Minibinder design against a DUF2170 domain-containing protein

The starting design is a helical minibinder of 76 residues. Its helix 3 runs along the edge and face of a β-sheet in the target, a DUF2170 domain-containing protein from Parendozoicomonas haliclonae. Helix 4 covers more of that sheet, while helix 1 rests near the target's C-terminal end.

Target: MVKQKKNSQYVASFRSRQAMLGLVKKEVWIYPEHSAYIKTIENNLKATRSAAAIMNGQNQWTASSLLDALLEHCQSPDEDMQVSAIDGSECLSVVMPEQGDLELFISVSGEQILVETFLFPEEAVSDKAALNAEILRTHKLFPLSTISVERLENGQEFYAAFGALSSSSLFNSILTEIEMLAINAINMTEAYGSYLTVAAKEPALA

Starting binder: MSPLEILYEFLKSTGFLSPEQIKEMEDLLNKVYGDDDDDDDDEIEAAKIELAGLIQSALKRMYFGSSFADWRKSLR

Structure prediction before any mutation:
């Protein structure tokens, strides 16, 4: 008797094992090109019983795990992004050769990932109050990015572009943030250029 | 003047740039804002992006040294 374990018997045994793990079968309508992605989602849903844990990031990125993922991504011949760990910190350096070797700073701190880059120093700004008011009115024009004023320990200030993500974000969302911030850093410099001055009014470093 | 030209002149005025950096940035400035009709739009845009990155990187190094990690330590 050999069609042996008929297809129906094999399928019933498989389903019994899945049910013993506490799984249920659900069917979905998708476009055909998403078939591989649905398998990825299925594997993630099987990894934990908690939908909240998946959604709320009990698989949170660390600087180490994000570094590994970014390095693997950079092995693609299409990518020339350069990533390294910053010693003694939960921070990564990302250099974007397609963006003039712009350096981005990624910090991973518990529940938050920040992606940041330097824009220009406060000394290059002719009217801080006017610029700051303009930034507050217009920063949402830059997708996924905004601007802060940061203060150094020595009291000097600078403008930084940044975006903030949950540390449980999908890798592709993190990658999108990195790429968008690099573009927006250039666009923000252009957009706020009328507030810049060609010469410092006082010597920079006392 | 365009914003990148302004930032370059600010950076140049500090004396931080080496002669090689000045040459490189001025070549890019001329490619982006010069009168040469031979350059195509893609080459001009690529030069602008490269110029912006070089200027911002040099400004960052002037304030924070050679690494981004110095920036985060300096924010404490």
């Amino acid at each position: 008797m050999v069609k042996q374990k008929k297809n129906s018997q094999y399928v019933a045994s498989f389903r019994s094992r899945q049910a013993m793990l506490g799984l249920v079968k659900k069917e979905v309508w998708i476009y055909p090109e998403h078939s591989a992605y649905i398998k990825t989602i299925e594997n993630n849903l099987k990894a934990t019983r908690s939908a909240a844990a998946i959604m709320n990031g009990q698989n949170q990125w660390t600087a180490s795990s994000l570094l590994d993922a970014l390095l693997e991504h950079c092995q693609s011949p299409d990518e020339d992004m350069q990533v390294s760990a910053i010693d003694g910190s939960e921070c990564l350096s990302v250099v974007m050769p397609e963006q003039g070797d712009l350096e981005l700073f990624i910090s991973v701190s518990g529940e938050q990932i920040l992606v940041e880059t330097f824009l220009f120093p406060e000394e290059a700004v002719s009217d801080k109050a006017a610029l700051n008011a303009e930034i507050l009115r217009t920063h949402k024009l830059f997708p996924l990015s905004t601007i802060s004023v940061e203060r150094l320990e020595n009291g000097q200030e600078f403008y930084a572009a940044f975006g903030a993500l949950s540390s449980s974000s999908l890798f592709n969302s993190i990658l999108t943030e990195i790429e968008m911030l690099a573009i927006n850093a250039i666009n923000m410099t252009e957009a706020y250029g009328s507030y810049l001055t060609v010469a410092a009014k006082e010597p920079a470093l006392a | 003047m365009s914003p990148l030209e302004i930032l370059y002149e600010f950076l140049k005025s500090t004396g931080f740039l080496s002669p090689e950096q000045i040459k490189e940035m001025e070549d890019l400035l001329n490619k982006v804002y010069g009168d040469d009709d031979d350059d195509d739009d893609d080459e001009i845009e690529a030069a602008k992006i490269e110029l912006a990155g070089l200027i911002q990187s040099a400004l960052k190094r002037m304030y924070f040294g050679s690494s981004f990690a110095d920036w985060r330590k300096s924010l404490r």

All structures here are computer models, and every effect on binding is a prediction from scoring them, not a measurement. Residues numbered up to 76 belong to the binder, and all higher numbers to the target.

Trial 1 applies E50D+F64Y+L75F to the starting design. Binder Glu50 lies against target Gly100, Phe64 against Phe118, Leu152 and Phe158, and Leu75 against Glu150 and Phe158. The score is essentially unchanged, so the starting design remains the current lead. Tyr64 keeps the same hydrophobic partners, while Asp50 and Phe75 only graze the target.

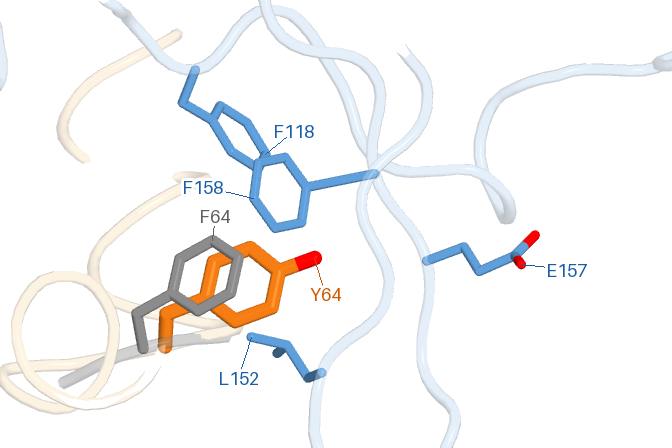
F64Y beside target Phe118, Leu152 and Phe158, with the old side chain gray, the new one orange and target residues blue, as in all the close-ups. The close-ups each come from a single predicted structure, whose polar contacts are dashed; the text goes by what most predictions agree on, which may be fewer bonds.

Trial 2 is F10W+S13L in helix 1, where Phe10 touches target Pro121, Glu123, Ala124 and Ala199, and Ser13 just brushes Ala199. The variant scores level with the current lead and is set aside. Trp10 keeps most of those contacts and Leu13 hardly reaches Val198, so the added bulk seems to find little new surface.

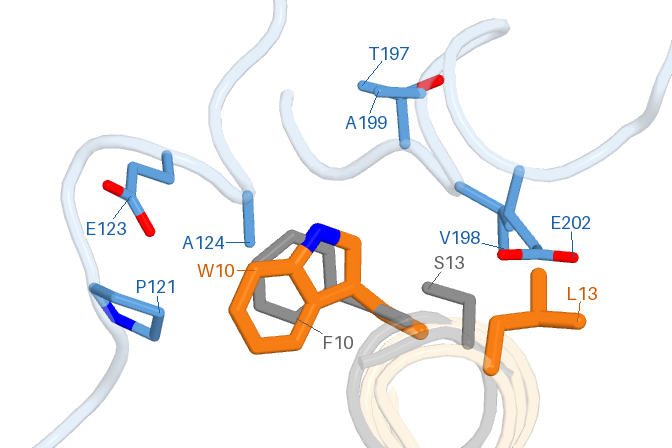
F10W+S13L near target Pro121, Glu123, Ala124 and Val198.

In trial 3, F68L replaces a helix 4 ring that sits on target Glu103, Leu104 and Phe105. This makes no real difference to the score and is not kept. Leu68 contacts Ile86 and Phe105, suggesting that an aliphatic side chain can stand in for phenylalanine here.

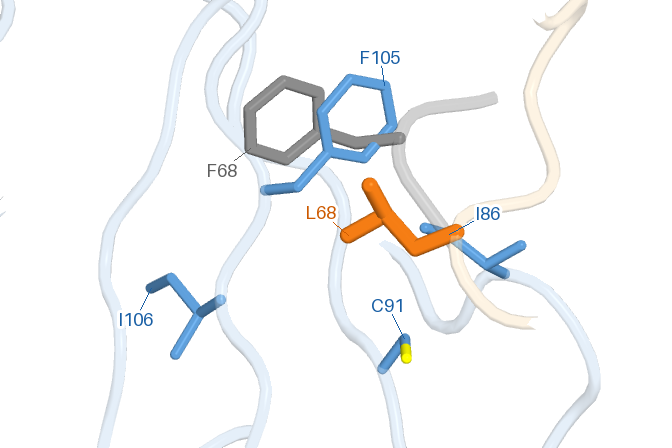
F68L with target Ile86, Cys91 and Phe105, the old binder overlaid on the new pose.

Trial 4, L7N, changes a helix 1 leucine that contacts target Leu196. The variant is inferior by the score and is dropped. It cannot be placed on the target with confidence, so its contacts are unknown, but a polar amide is probably a poor substitute in a hydrophobic contact.

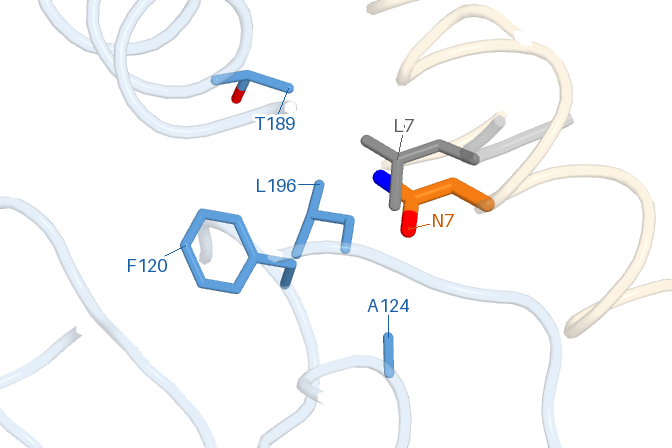
L7N with target Phe120 and Leu196.

Trial 5 makes K60Q in helix 3, where Lys60 forms a salt bridge with target Glu103 and leans on Phe118. By the score this design is superior, and it becomes the current lead. Gln60 hydrogen-bonds to Thr117 and to the backbones of Glu103 and Phe118, while nestling against Phe105 and Phe118. An amide can both donate and accept hydrogen bonds, which likely suits these strands better than a charged tip.

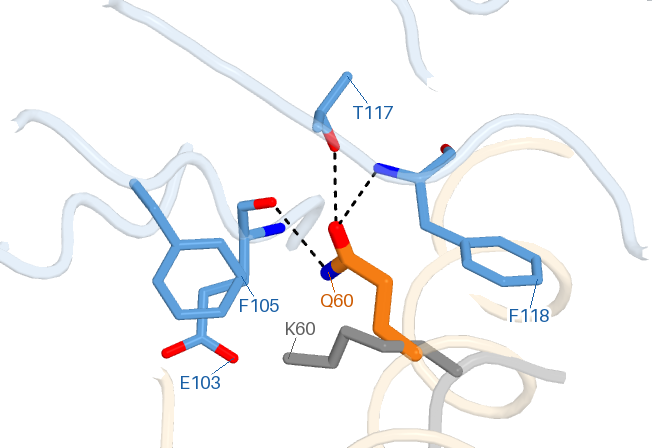
K60Q among target Glu103, Phe105, Thr117 and Phe118.

Trial 6 is R72P, which removes a helix 4 arginine paired with target Glu116. The score holds steady, and Arg72 stays. Pro72 makes no lasting contact, so the salt bridge appears to contribute little in this design.

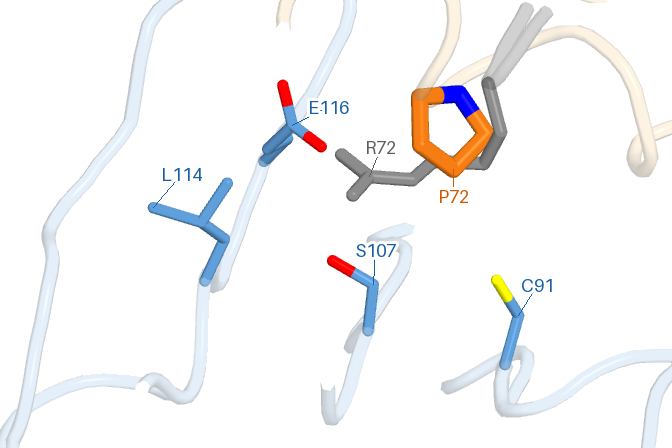
R72P near target Ser107, Leu114 and Glu116.

Trial 7 combines E50Q+F68Y+D70K. In the current lead, Glu50 skims target Gly100, Phe68 rests on Ile86 and Phe105, and Asp70 has no stable partner. The combination proves superior by the score, and all three mutations carry forward. Gln50 settles onto Gly100, Tyr68 lies against Cys91, Phe105 and Glu116 and hydrogen-bonds to that glutamate, and Lys70 stays off the target. The new hydroxyl may help, as may shedding negative charge near an acidic surface, but the effects cannot be separated.

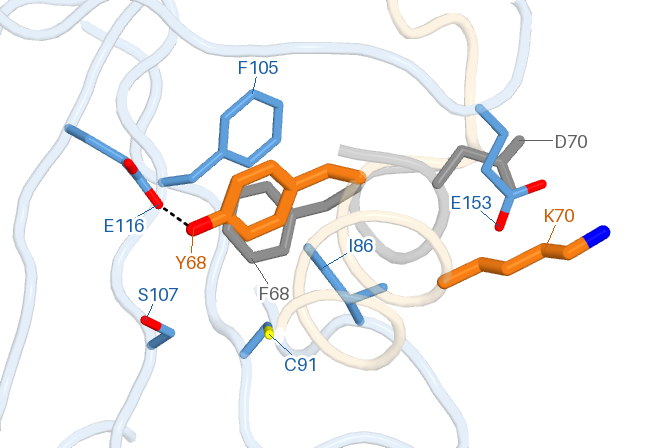
F68Y and D70K, with target Cys91, Phe105, Glu116 and Glu153.

Trial 8 tests L54K in helix 3. Leu54 engages the target only through a backbone-to-backbone hydrogen bond with Gly100. The result is superior by the score and takes over as the current lead. Lys54 keeps that bond, lies along Gly100 and forms a salt bridge with Asp101, while binder Gln50 gains hydrogen bonds to the backbones of Pro97 and Glu98. A long, positive side chain plausibly matches this acidic patch better than leucine.

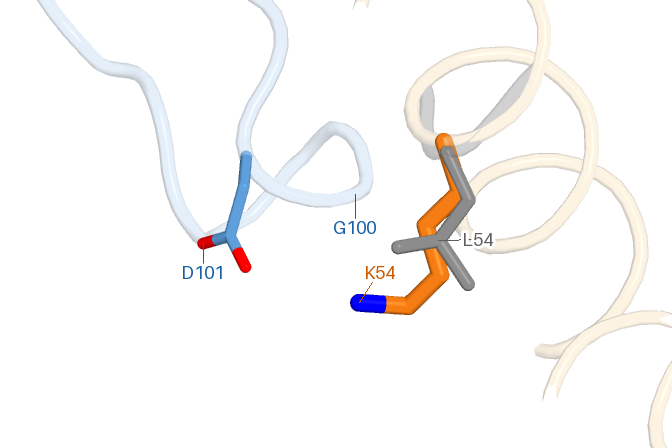
L54K beside target Gly100 and Asp101.

Trial 9 introduces I49V+Y63M+F64M. Ile49 touches target Gln99. Tyr63 contacts Phe118, Pro121, Leu152 and Gln156 and hydrogen-bonds to Glu123, and Phe64 covers Phe105, Leu152 and Phe158. The score is about the same, leaving the current lead in place. Val49 still meets Gln99 and Met63 fills much of the tyrosine's site, but Met64 reaches only Phe158, and Gln60 loses its hydrogen bonds. The contacts do not explain why these losses are tolerated.

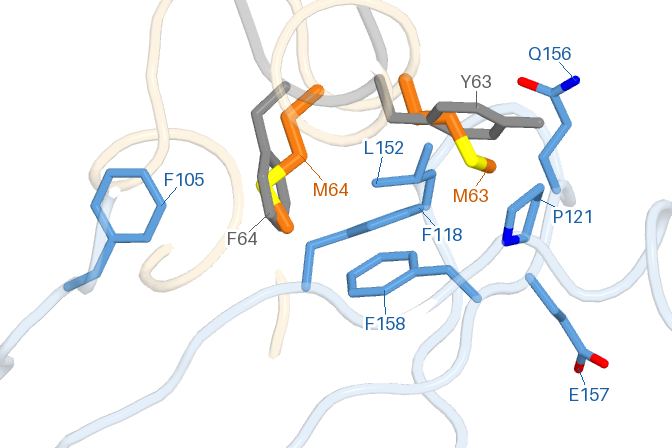
Y63M+F64M against target Phe105, Phe118, Leu152 and Phe158.

Trial 10, A52V, enlarges a helix 3 alanine facing target Ile186. The score rates it inferior, and Ala52 is retained. Val52 still touches Ile186, but binder Leu7 loses Phe120, and Gln56 trades its hydrogen bond to the Phe118 backbone for one to that of Ala185. The branched side chain may nudge the binder out of a close fit.

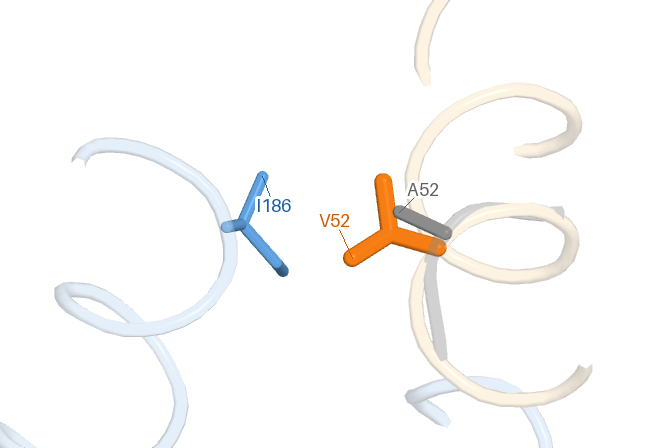
A52V facing target Ile186.

Trial 11 pairs F64Y+W71Y. Phe64 sits on target Phe105, Leu152 and Phe158, while Trp71 contacts Glu150, Leu152 and Phe158 and hydrogen-bonds to the Arg151 backbone. This pair is superior by the score and joins the current lead. Tyr64 has the same partners as before. Tyr71 leaves Phe158, lies along Glu150, Arg151 and Leu152, keeps the backbone bond and adds a hydrogen bond to Glu150. That bond is a plausible source of the gain, though neither mutation is tested alone.

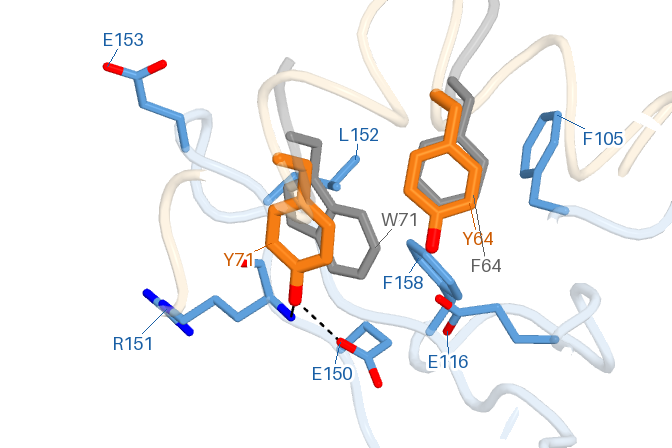
F64Y+W71Y with target Phe105, Glu150, Arg151, Leu152 and Phe158.

Trial 12 is Q60F, at the glutamine that bonds to target Thr117 and the Glu103 and Phe118 backbones. The variant is far inferior by the score and is discarded. Phe60 touches Glu103, Phe105 and Phe118 but makes no hydrogen bonds, so its ring probably covers polar groups without satisfying them.

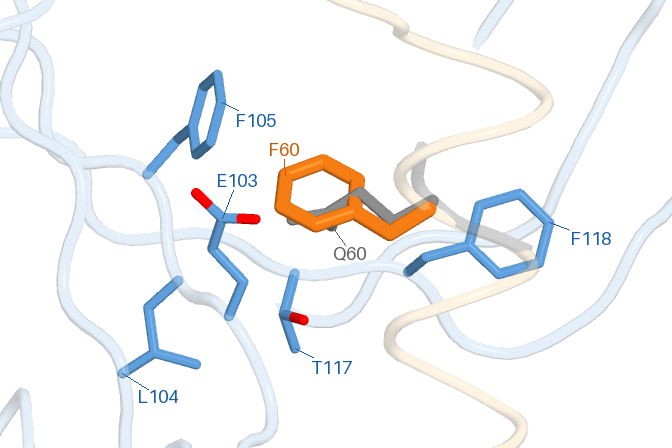
Q60F among target Glu103, Phe105, Thr117 and Phe118.

Trial 13 brings in G53P+L59I+L75A. Gly53 lightly touches target Gln99, Gly100 and Leu102, Leu59 rests on Phe118, and Leu75 grazes Glu150. By the score the trio is inferior by a wide margin, and none is kept. Pro53 presses on the glycine's neighbors and Ile186, Ile59 stays on Phe118, and Ala75 loses touch. Lys54 also loses its backbone bond to Gly100. Proline distorting helix 3 is a likely cause, although the other mutations may contribute.

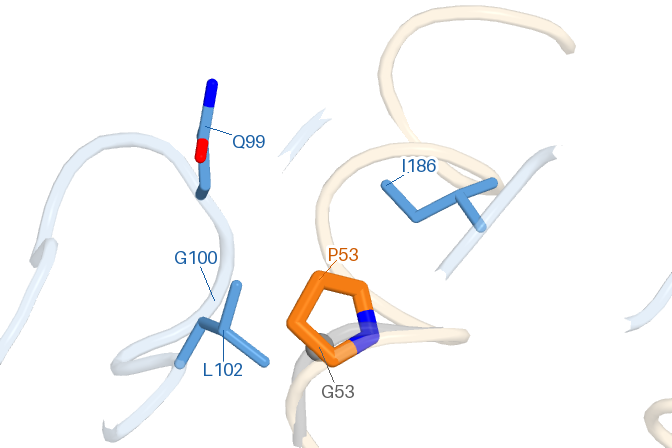
G53P near target Gln99, Gly100, Leu102 and Ile186.

Trial 14, Q60W, again replaces the glutamine bonded to target Glu103, Thr117 and Phe118. It comes out far inferior by the score, so Gln60 stays. Trp60 touches a broader area, reaching Glu116 and Phe158, and hydrogen-bonds to Thr117 and the Glu103 backbone, but not the Phe118 backbone. Together with Q60F, this suggests that a bulky, rigid ring fits poorly here, even when it offers a hydrogen-bond donor.

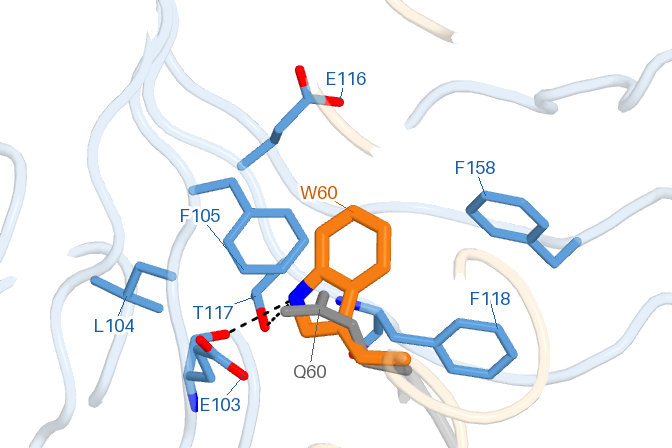
Q60W with target Glu103, Phe105, Thr117, Phe118 and Phe158.

Trial 15 makes G53H+K54R. Gly53 lies just within reach of target Gln99, Gly100 and Leu102, and Lys54 bonds to the Gly100 backbone and pairs with Asp101. The score barely moves, and the current lead stands. His53 hydrogen-bonds to the Gln99 and Ala182 backbones and reaches Ile186, while Arg54 stays on Gly100 without the backbone bond or salt bridge. Gains and losses may cancel, and position 53 apparently has room for a large side chain.

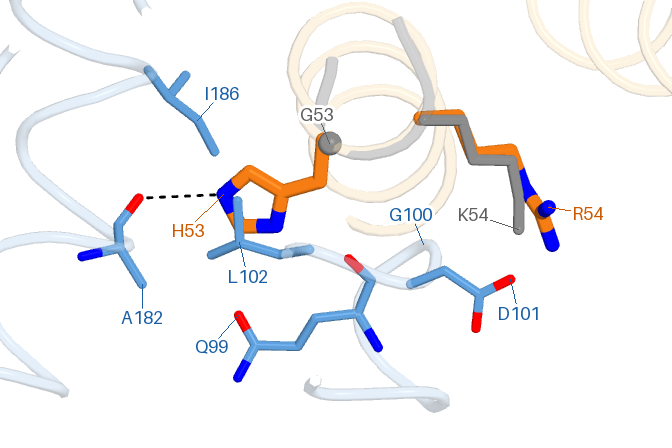
G53H+K54R with target Gln99, Gly100, Asp101, Ala182 and Ile186.

Trial 16 is Y68V, replacing the tyrosine that covers target Cys91 and Phe105 and hydrogen-bonds to Glu116. The design is inferior by the score and is not adopted. Val68 reaches only Ile86 and Phe105, and binder Tyr71 loses its hydrogen bonds to Glu150 and Arg151. Valine lacks both the length and the hydroxyl to engage Glu116, which may loosen helix 4.

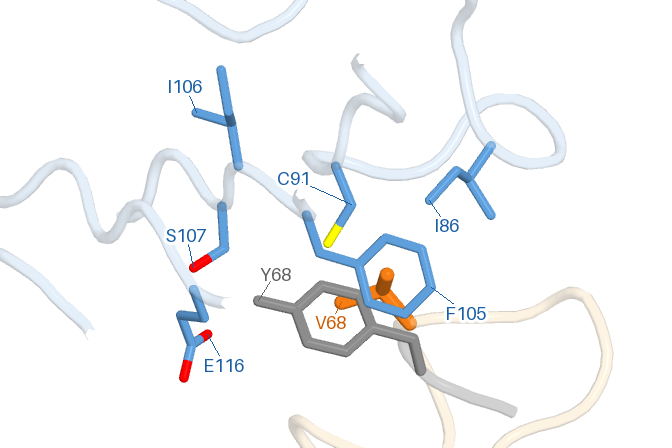
Y68V near target Ile86, Cys91, Phe105 and Glu116.

The best design overall comes from trial 11 and carries E50Q+L54K+K60Q+F64Y+F68Y+D70K+W71Y. It is far superior to the starting design by the score, and its interface is predicted with confidence.

Final binder: MSPLEILYEFLKSTGFLSPEQIKEMEDLLNKVYGDDDDDDDDEIEAAKIQLAGKIQSALQRMYYGSSYAKYRKSLR

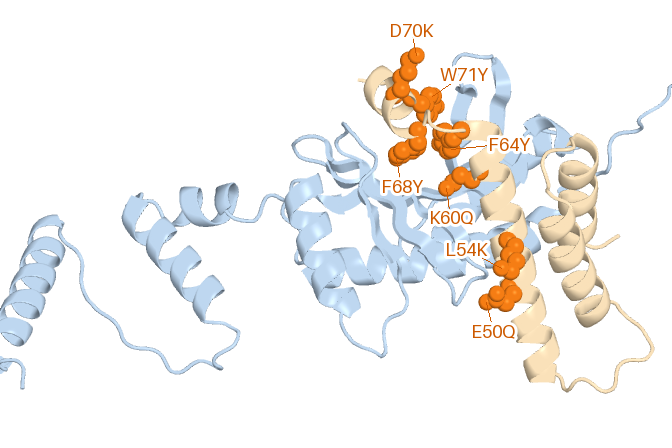
The whole final complex, with the target pale blue, the binder pale orange and side chains that differ from the start shown as orange spheres.

For this target, the predictions favor hydrophobic coverage combined with well-placed polar groups. On binder helix 3, they favor glutamine at 60 to bond with the target's strands, lysine at 54 beside Asp101, and a small residue at 52 against Ile186, with Gln50 meeting the backbone of the nearby loop. Positions 63 and 64 cover the patch around Phe118, Leu152 and Phe158, and tolerate methionine as well as aromatic rings. On helix 4, tyrosines at 68 and 71 combine packing with hydrogen bonds to Glu116 and Glu150. On helix 1, Leu7 supplies a hydrophobic contact with Phe120 and Leu196. The predictions disfavor aromatic rings at 60, valine at 52 or 68, asparagine at 7 and, less certainly, proline at 53.